The binder covers a stretch of β-sheet and its neighbouring loops on Rpo11, a subunit of archaeal DNA-directed RNA polymerase. This surface mixes a few hydrophobic side chains with many acidic and basic ones.

Target sequence: MKINILERSDKEIYVEMDITDMTLLHPLVEVLIRDKTVDVAEYKIGHPELDKPVLHVKTKSGKPETAIKRASKNIIETFTDLKAGFEKEF

The starting design, an antibody Fv: VH: EVQLVESGGGLVQPGGSLRLSCAASGFTSRPLLAHWVRQSPGKGLEWVARIIPVFDSKRYADSVKGRFTISADTSKNTAYLQMNSLRAEDTAIYYCSRKVFDDGQELQYWGQGTLVTVSS VL: DIQMTQSPILLSASVGDRVTITCRASQDIDSDLAWYQQRTNGSPRLLIYSADTLVSGVPSRFSGSRSGTDFTLTISSLQPEDIADYYCQQSEVGPTTFGAGTKVEIK

The two are predicted to dock like this:
């Protein structure tokens, strides 16, 4: 997955994401919204088949990149827990 | 071929208004970010405003905040700069510039510029 | 706002000379620095982005480097077509800002 930074500042980032699977963006934004350091988290796409999504993150404290990394780790841990649950029952 | 064409410049009195346009054509990748940058004799290049159209997200230089408004019409692939309450120090060549990414490579295009002269 | 201090203001050199232009950022901007060329009556042309990444189609005699908050544009062998004004630009912190420019001429 390729990340293209459109604009970055101390508390705000806009990132174009060159991804083939759009289903990860909604969980990422949901985790970011619940992060107490995050003021704004959203993504948008113009044309779903022609355009790449743009992620917008603004933080109250800390850098937006740090919040994105933390959210990504949280998602990884969540799926790790899901896998462990299935392995236990099956 | 990629083209950015600015228009709308001219001579105007202090306190007057002008609307600049930047029409884009020939892009194979869709532009994601539009800037207005001005260049006056003796001051070099000065950033004026930018828009990220998908979010309608706008930023302005302090020198123009409250007087200038940037906008975009994505259906026309055109960005605009509405300039109100013009002052002598706003006299400059105004360029539009657009950033796109192609295969991870950053590409930035500039128009030829349009002259704005604010004089009594 | 972040200041970009560009030097020299005027650079006179001979064809074939190695020339360098520097920009110093007033605070850390990581590698978010671009270099532009502007010929007389022309629009700015992006040469280098991310401090050291050469744009496709720009001659390989152009290169960029970073040391902390100091950034350098180098032309390894100056050519007559390189007569132009050169500007640095930062976009990392706050509103984007430009250096004051360097005029390059052949003596």
């Amino acid at each position: 997955m390729k990340i293209n930074i459109l604009e970055r500042s101390d508390k705000e980032i806009y990132v174009e994401m060159d991804i083939t699977d759009m289903t990860l963006l909604h969980p990422l934004v949901e985790v970011l919204i619940r992060d107490k350091t995050v003021d704004v988290a959203e993504y948008k796409i113009g044309h779903p088949e022609l355009d790449k999504p743009v992620l917008h993150v603004k933080t109250k404290s800390g850098k937006p990149e740090t919040a994105i990394k933390r959210a990504s780790k949280n998602i990884i841990e969540t799926f790790t827990d899901l896998k462990a649950g299935f392995e236990k029952e099956f | 071929e990629v083209q950015l064409v600015e228009s709308g410049g001219g001579l105007v009195q202090p306190g007057g208004s002008l609307r600049l346009s930047c029409a884009a054509s020939g892009f194979t990748s869709r532009p994601l970010l539009a800037h207005w940058v001005r260049q006056s004799p003796g001051k070099g290049l000065e950033w004026v405003a930018r828009i990220i159209p998908v979010f309608d997200s706008k930023r302005y230089a302090d020198s123009v905040k409250g007087r200038f408004t940037i906008s975009a019409d994505t259906s026309k692939n055109t960005a605009y700069l509405q300039m109100n309450s013009l002052r002598a120090e706003d006299t400059a060549i105004y360029y539009c510039s657009r950033k796109v990414f192609d295969d991870g490579q950053e590409l930035q295009y500039w128009g030829q510029g349009t002259l704005v002269t604010v004089s009594s | 706002d972040i200041q970009m201090t560009q030097s020299p203001i005027l650079l006179s050199a001979s064809v074939g000379d190695r020339v360098t232009i520097t920009c110093r950022a007033s605070q850390d901007i990581d590698s978010d620095l671009a270099w532009y060329q502007q010929r007389t009556n022309g629009s700015p042309r992006l040469l280098i982005y991310s401090a050291d990444t050469l744009v496709s189609g720009v001659p390989s005699r152009f290169s960029g480097s970073r040391s902390g908050t100091d950034f350098t544009l180098t032309i390894s062998s100056l050519q007559p077509e390189d007569i132009a004004d050169y500007y640095c630009q930062q976009s990392e912190v706050g509103p984007t800002t430009f250096g004051a420019g360097t005029k390059v001429e052949i003596k």

HC and LC mark the binder's heavy and light chains, each numbered sequentially. All structures and binding outcomes here are predicted by computation, and none is measured.

At the start, HC Phe55 in CDR-H2 lies among target Tyr14, Glu42, Tyr43, Lys44, Val54 and His56, while CDR-H3 meets target Asn4 and Leu6. HC arginines pair with target Glu7, Glu12 and Asp51, and LC Asp32 and Glu92 pair with target Arg8.

## Round 1: HC position 29

What happens when HC S29E puts a negative charge into CDR-H1?

Result: The mutation is predicted to be beneficial and enters the working design. HC Ser29 has no steady partner, whereas the longer glutamate forms a salt bridge with target Lys52. It also comes near target Glu16, but the attraction apparently outweighs that repulsion.

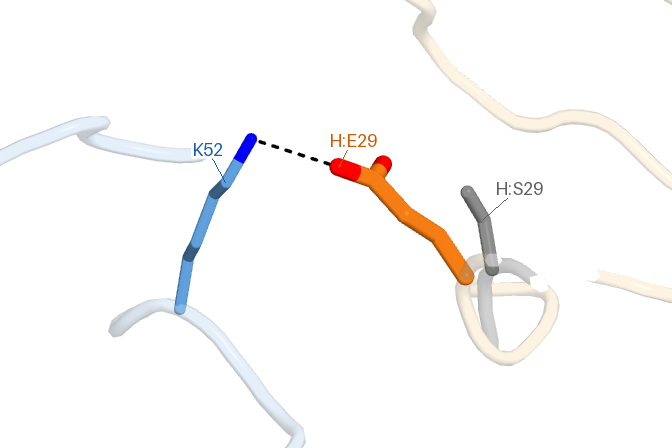
HC S29E beside target Lys52, with the old side chain in gray, the new one in orange and the target in blue. Here and below, any dashes link polar atoms that lie close in one sampled model; the text counts only contacts that most of the models share.

## Round 2: HC position 30

How does a short, neutral side chain fare next door, with HC R30T?

Result: A predicted loss, so the arginine stays. HC Arg30 rests against target Leu50 and Asp51 and forms a salt bridge with the latter. Threonine hydrogen-bonds to that aspartate through both backbone and side chain, which seems too little here to replace the packing and charge pairing.

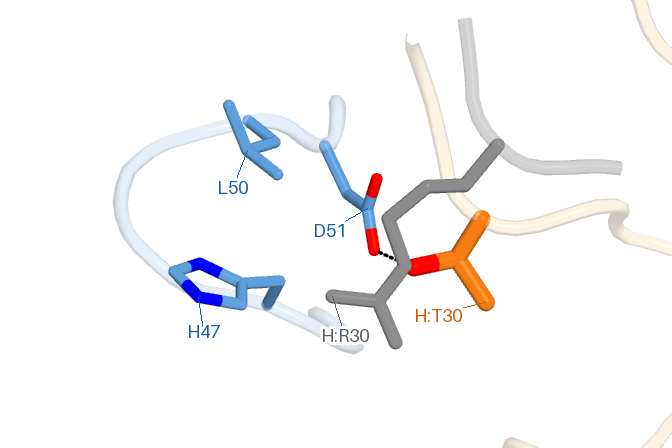
HC R30T with target His47, Leu50 and Asp51.

## Round 3: HC positions 33, 101 and 104

What do the conservative mutations HC L33I, F101Y and G104A add up to?

Result: The modelled interface deteriorates, and none is kept. HC Ile33 only grazes target Leu6, where the leucine sits snugly. HC Tyr101 keeps target Asn4 and hydrogen-bonds to the backbone of Ile5, but gives up packing against Ile5 and Leu6. HC Ala104 makes little contact. The bonds from HC Lys99 to target Leu6 and from HC Arg30 to target Asp51 also go. A looser fit around target Leu6 is a plausible cause.

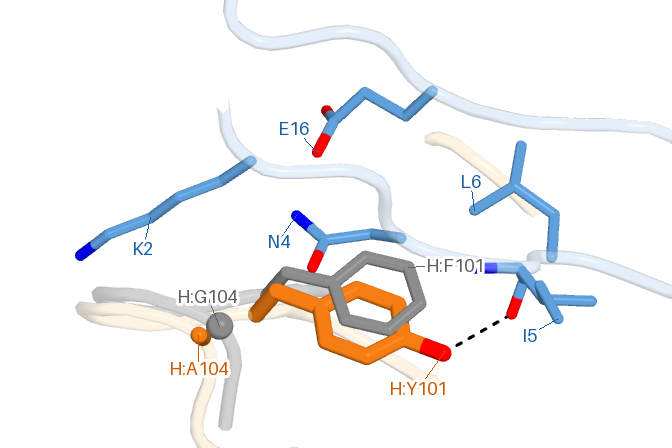
HC F101Y and G104A with target Lys2, Asn4, Ile5 and Leu6.

## Round 4: HC positions 57 and 103, LC position 91

What comes of adding aromatic rings through HC S57W, HC D103Y and LC S91Y?

Result: A large predicted loss, and the set is dropped. The variant cannot be placed reliably, so only the old contacts offer clues. HC Ser57 hydrogen-bonds to target Tyr14, HC Asp103 pairs with target Lys2, and LC Ser91 brushes target Arg8. Bulky rings may crowd these sites while removing polar partners.

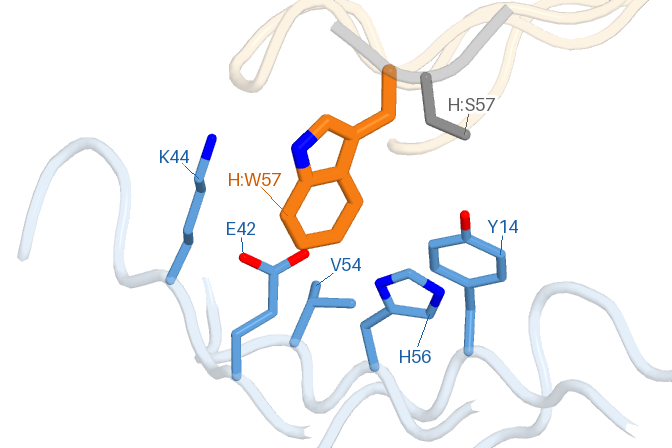
HC S57W with target Tyr14, Glu42, Lys44, Val54 and His56.

## Round 5: HC positions 32, 33 and 104

Where do HC L32F, L33T and G104Q take the design?

Result: This variant is expected to be a much weaker binder and is discarded. Its position on the target is uncertain. In the working design both HC leucines cover target Leu6, and HC Gly104 hardly engages. Disturbing that hydrophobic cover could explain the loss, though no single mutation can be blamed.

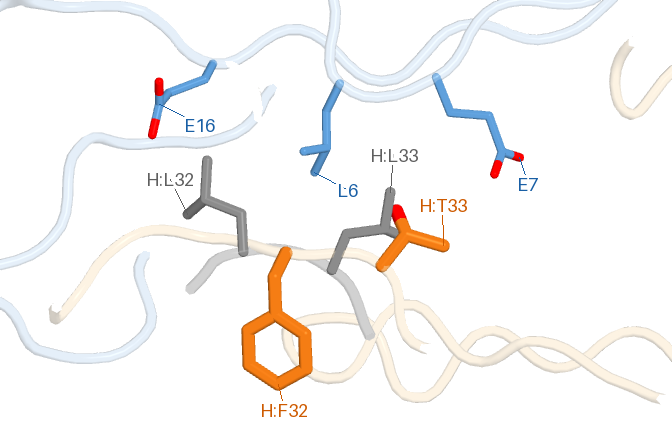
HC L32F and L33T with target Leu6, Glu7 and Glu16.

## Round 6: HC position 52, LC positions 91 and 92

How does the interface respond to HC I52L with LC S91R and E92Y?

Result: The combination is predicted to be roughly neutral, and the working design stands. HC Leu52 keeps target Tyr14 but loses Leu6, and LC Arg91 remains peripheral. LC Tyr92 exchanges the glutamate's salt bridge to target Arg8 and backbone bond to Ser9 for a hydrogen bond to target Lys63, while LC Val93 settles against target Ser9. Gains and losses appear to cancel.

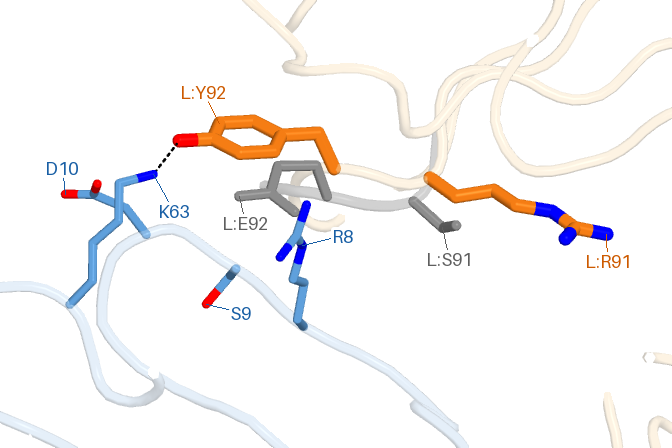
LC E92Y and S91R with target Arg8, Ser9, Asp10 and Lys63.

## Round 7: HC positions 30 and 54, LC position 91

What if HC R30G and V54A shrink two side chains while LC S91Y enlarges another?

Result: The set is predicted to be strongly deleterious and is left behind. HC Gly30 loses the arginine's hold on target Leu50 and Asp51. HC Ala54 scarcely reaches target Lys44, whereas valine fits against target Lys44, Ile45 and Val54. LC Tyr91 adds little contact, so the lost packing and salt bridge probably go uncompensated.

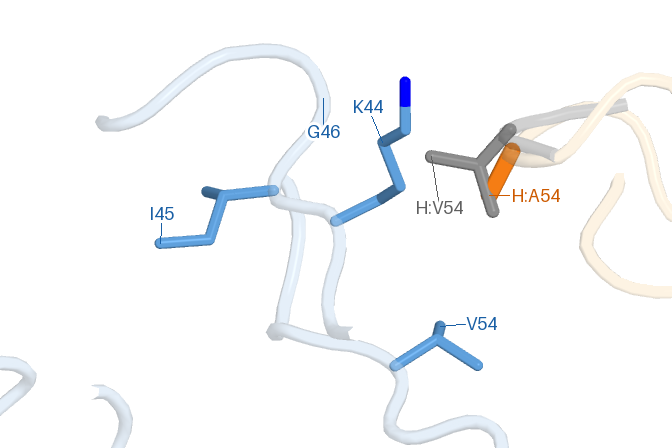
HC V54A with target Lys44, Ile45, Gly46 and Val54.

## Round 8: HC positions 33 and 55, LC position 94

What follows when HC L33K and F55E bring in charges, alongside LC G94Y?

Result: The modelled interface deteriorates sharply, and nothing carries forward. No dependable binding arrangement emerges. HC Leu33 normally meets target Leu6, and HC Phe55 fills the broad patch around target Tyr14. Burying charges at such sites is likely to be costly, especially a glutamate near target Glu42. The part played by LC Tyr94 is unknown.

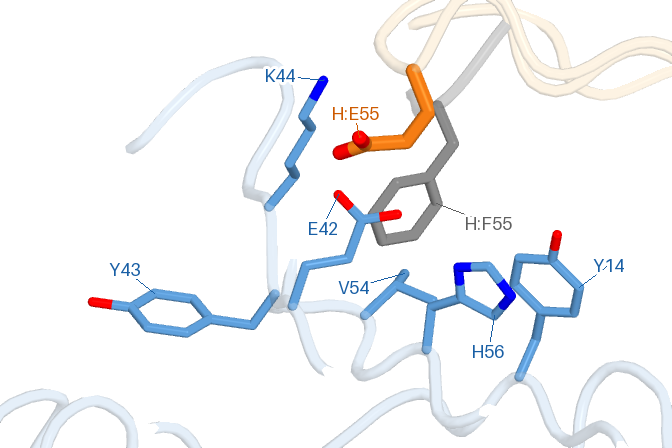
HC F55E, laid onto the earlier design's pose, with target Tyr14, Glu42, Tyr43, Lys44, Val54 and His56.

## Round 9: HC positions 32 and 104, LC position 92

How do HC L32F and LC E92Y behave when combined with HC G104N?

Result: A predicted gain, and all three join the working design. LC Tyr92 lies against target Arg8, replacing the salt bridge with hydrogen bonds. HC Phe32 and Asn104 make only faint contact, but HC Pro31 now nestles against target Glu16, Lys52 and Val54. HC Arg30 switches its salt bridge from target Asp51 to Glu16, and HC Asp103 loses its bridge to target Lys2. CDR-H1 seems to reseat, although the credit cannot be divided among the mutations.

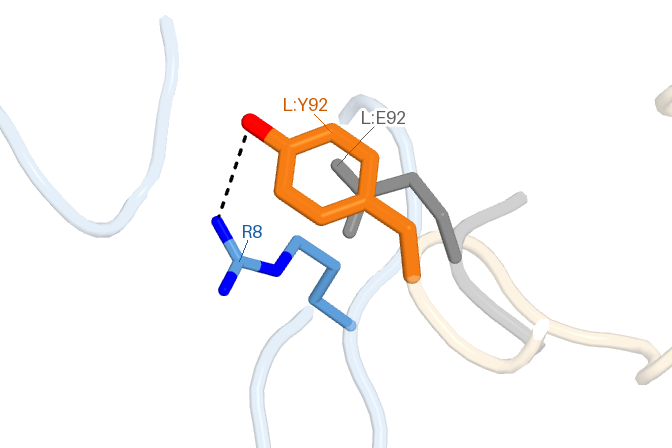
LC E92Y with target Arg8, the old binder laid onto the new pose.

## Round 10: HC positions 30, 31 and 100

On this new background, what is the effect of HC R30T, P31E and V100A?

Result: The variant is expected to be a weaker binder and is set aside. HC Thr30 cannot form the salt bridge to target Glu16. HC Glu31 abandons the proline's contacts with target Glu16, Lys52 and Val54 and sits close to target Asp51, where like charges probably repel. HC Ala100 contributes little, and HC Phe101 slips off target Ile5 and Leu6.

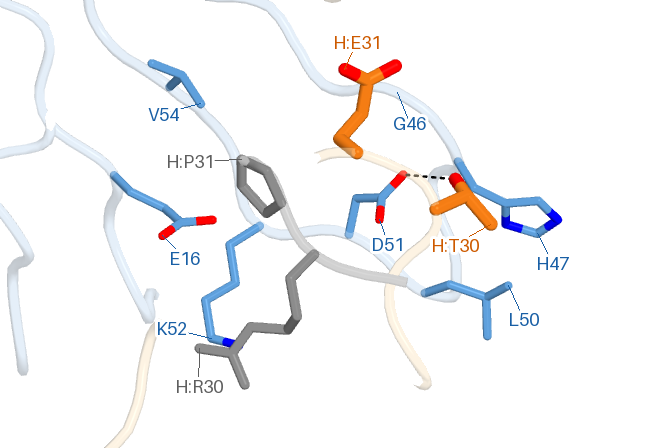
HC P31E and R30T with target Glu16, Gly46, Asp51, Lys52 and Val54.

## Round 11: HC positions 31, 50 and 59

What happens when HC P31R, R50Y and R59H redistribute the positive charges?

Result: Together they are predicted to be deleterious, and none is adopted. HC Arg31 gains a salt bridge to target Glu16, but the bridges from HC Arg50 to target Glu7 and from HC Arg59 to target Glu7 and Glu12 disappear. HC Tyr50 still touches target Glu7, and HC His59 hydrogen-bonds to target Tyr14. These acidic residues may prefer charged partners, though HC Phe101 also loses packing.

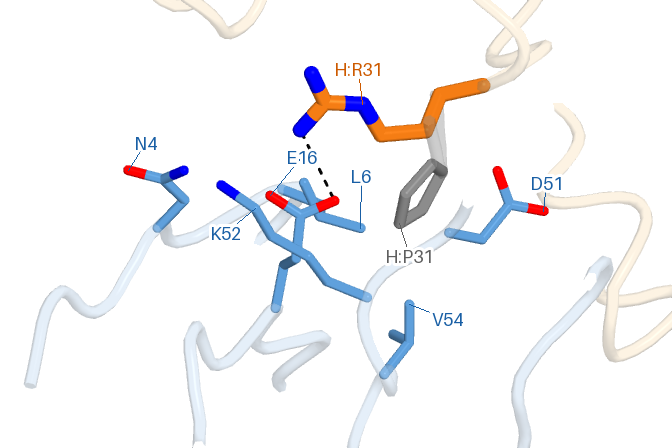
HC P31R with target Glu16, Asp51, Lys52 and Val54.

## Round 12: HC position 30

With the arginine now paired to target Glu16, how does HC R30T fare alone?

Result: Again a predicted loss, leaving the working design unchanged. Threonine hydrogen-bonds to target Asp51 but forfeits the salt bridge. HC Pro31 also lifts away from target Glu16, Lys52 and Val54, suggesting that the effect spreads along the loop.

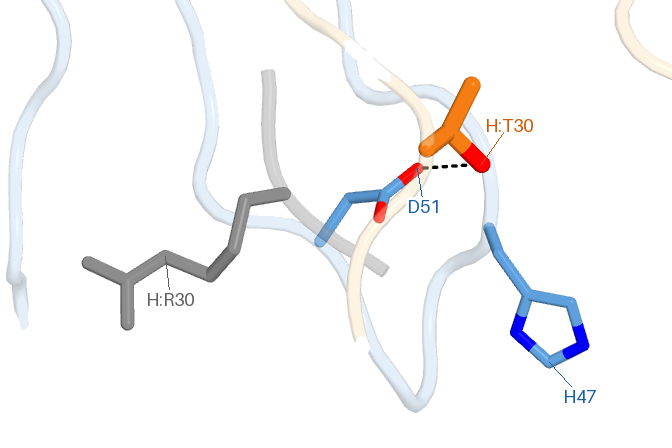
HC R30T with target His47 and Asp51, the old binder laid onto the new pose.

## Round 13: HC position 30, LC positions 30 and 93

What does HC R30T do alongside LC D30L and V93G?

Result: The modelled interface improves, and all three mutations are kept. HC Thr30 retains just a backbone hydrogen bond to target Asp51, and LC Leu30 and Gly93 only skim target Arg8. The new contacts lie elsewhere: LC Asp32 pairs with target Arg8, HC Asp103 pairs with target Lys2, and LC Tyr92 meets target Ser9. Since HC R30T alone is a predicted loss, the gain presumably depends on one or both LC mutations, perhaps by letting the loops settle differently.

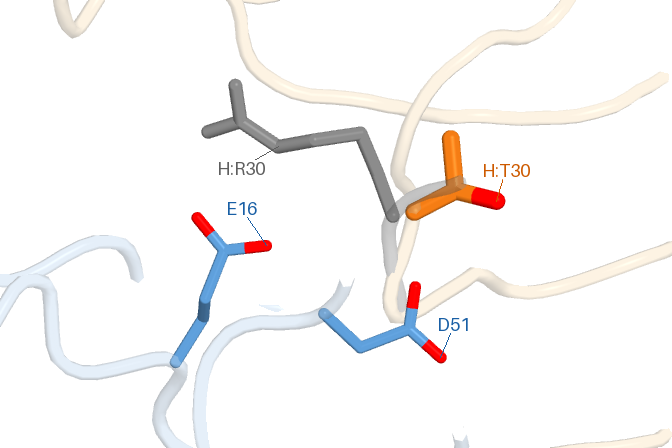
HC R30T with target Glu16 and Asp51.

## Round 14: HC position 99

What difference does HC K99Q make by swapping a charged amine for a neutral amide?

Result: The mutation is predicted to be deleterious, so lysine remains. HC Lys99 hydrogen-bonds to the backbone of target Leu6, whereas glutamine makes only glancing contact with target Ile5 and Leu6, probably because it is shorter. The salt bridge from HC Asp103 to target Lys2 is lost too.

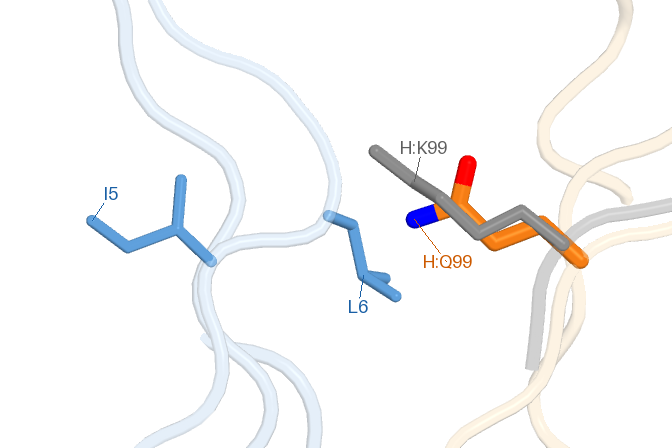
HC K99Q with target Ile5 and Leu6.

## Round 15: HC positions 31, 57 and 100

How do HC P31E and V100A perform in the company of HC S57K?

Result: A weaker binder is expected, and the working design is retained. HC Glu31 gives up the proline's contact with target Val54 and again approaches the like-charged target Asp51. HC Lys57 touches target Tyr14 without the serine's hydrogen bond. HC Ala100 has no steady partner, and HC Phe101 leaves target Ile5 and Leu6. The resemblance to round 10 implicates the shared mutations without separating them.

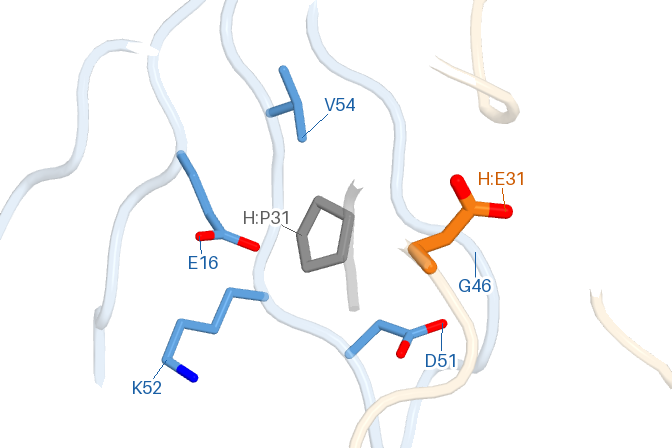
HC P31E with target Glu16, Gly46, Asp51, Lys52 and Val54.

## What this surface asks of a binder

The best design comes from round 13 and is predicted to be a far stronger binder than the start, with a confidently modelled interface. It carries HC S29E, R30T, L32F and G104N, with LC D30L, E92Y and V93G.

Its sequence: VH: EVQLVESGGGLVQPGGSLRLSCAASGFTETPFLAHWVRQSPGKGLEWVARIIPVFDSKRYADSVKGRFTISADTSKNTAYLQMNSLRAEDTAIYYCSRKVFDDNQELQYWGQGTLVTVSS VL: DIQMTQSPILLSASVGDRVTITCRASQDILSDLAWYQQRTNGSPRLLIYSADTLVSGVPSRFSGSRSGTDFTLTISSLQPEDIADYYCQQSYGGPTTFGAGTKVEIK

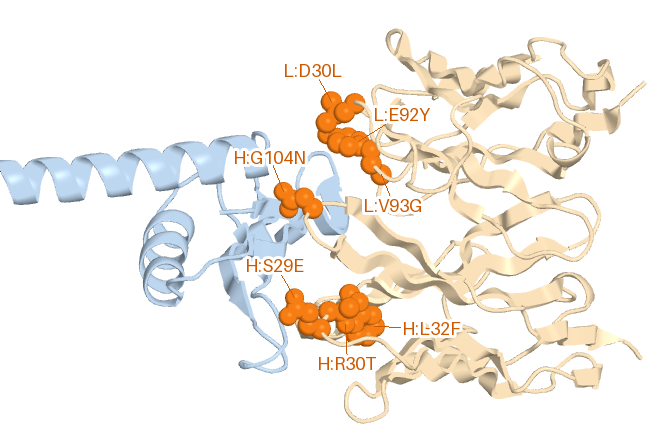
The final complex, with the target in pale blue, the binder in pale orange and side chains that differ from the start as orange spheres.

The predictions favor a close-fitting hydrophobic centre. Aromatic HC Phe55 and aliphatic HC Ile52 and Val54 cover the patch around target Tyr14 and Lys44, with HC Pro31 against target Val54. HC Leu33 and Phe101 cover target Leu6. Hydrogen bonds come from small HC Ser57 to target Tyr14 and from long HC Lys99 to the backbone of target Leu6.

Around that centre they favor complementary charges: HC Glu29 for target Lys52, HC Arg50 and Arg59 for target Glu7 and Glu12, HC Asp103 for target Lys2, and LC Asp32 for target Arg8. LC Tyr92 lies along target Arg8 to Asp10 and hydrogen-bonds to target Asp10 and Lys63.

They disfavor charges at HC positions 33 and 55, an acid at HC 31, a smaller side chain at HC 54 or 99, and bulk at HC 57, though most of this evidence comes from grouped mutations. Context matters as well: threonine at HC 30 is a predicted loss on its own, and belongs to a gain only alongside the LC mutations of round 13.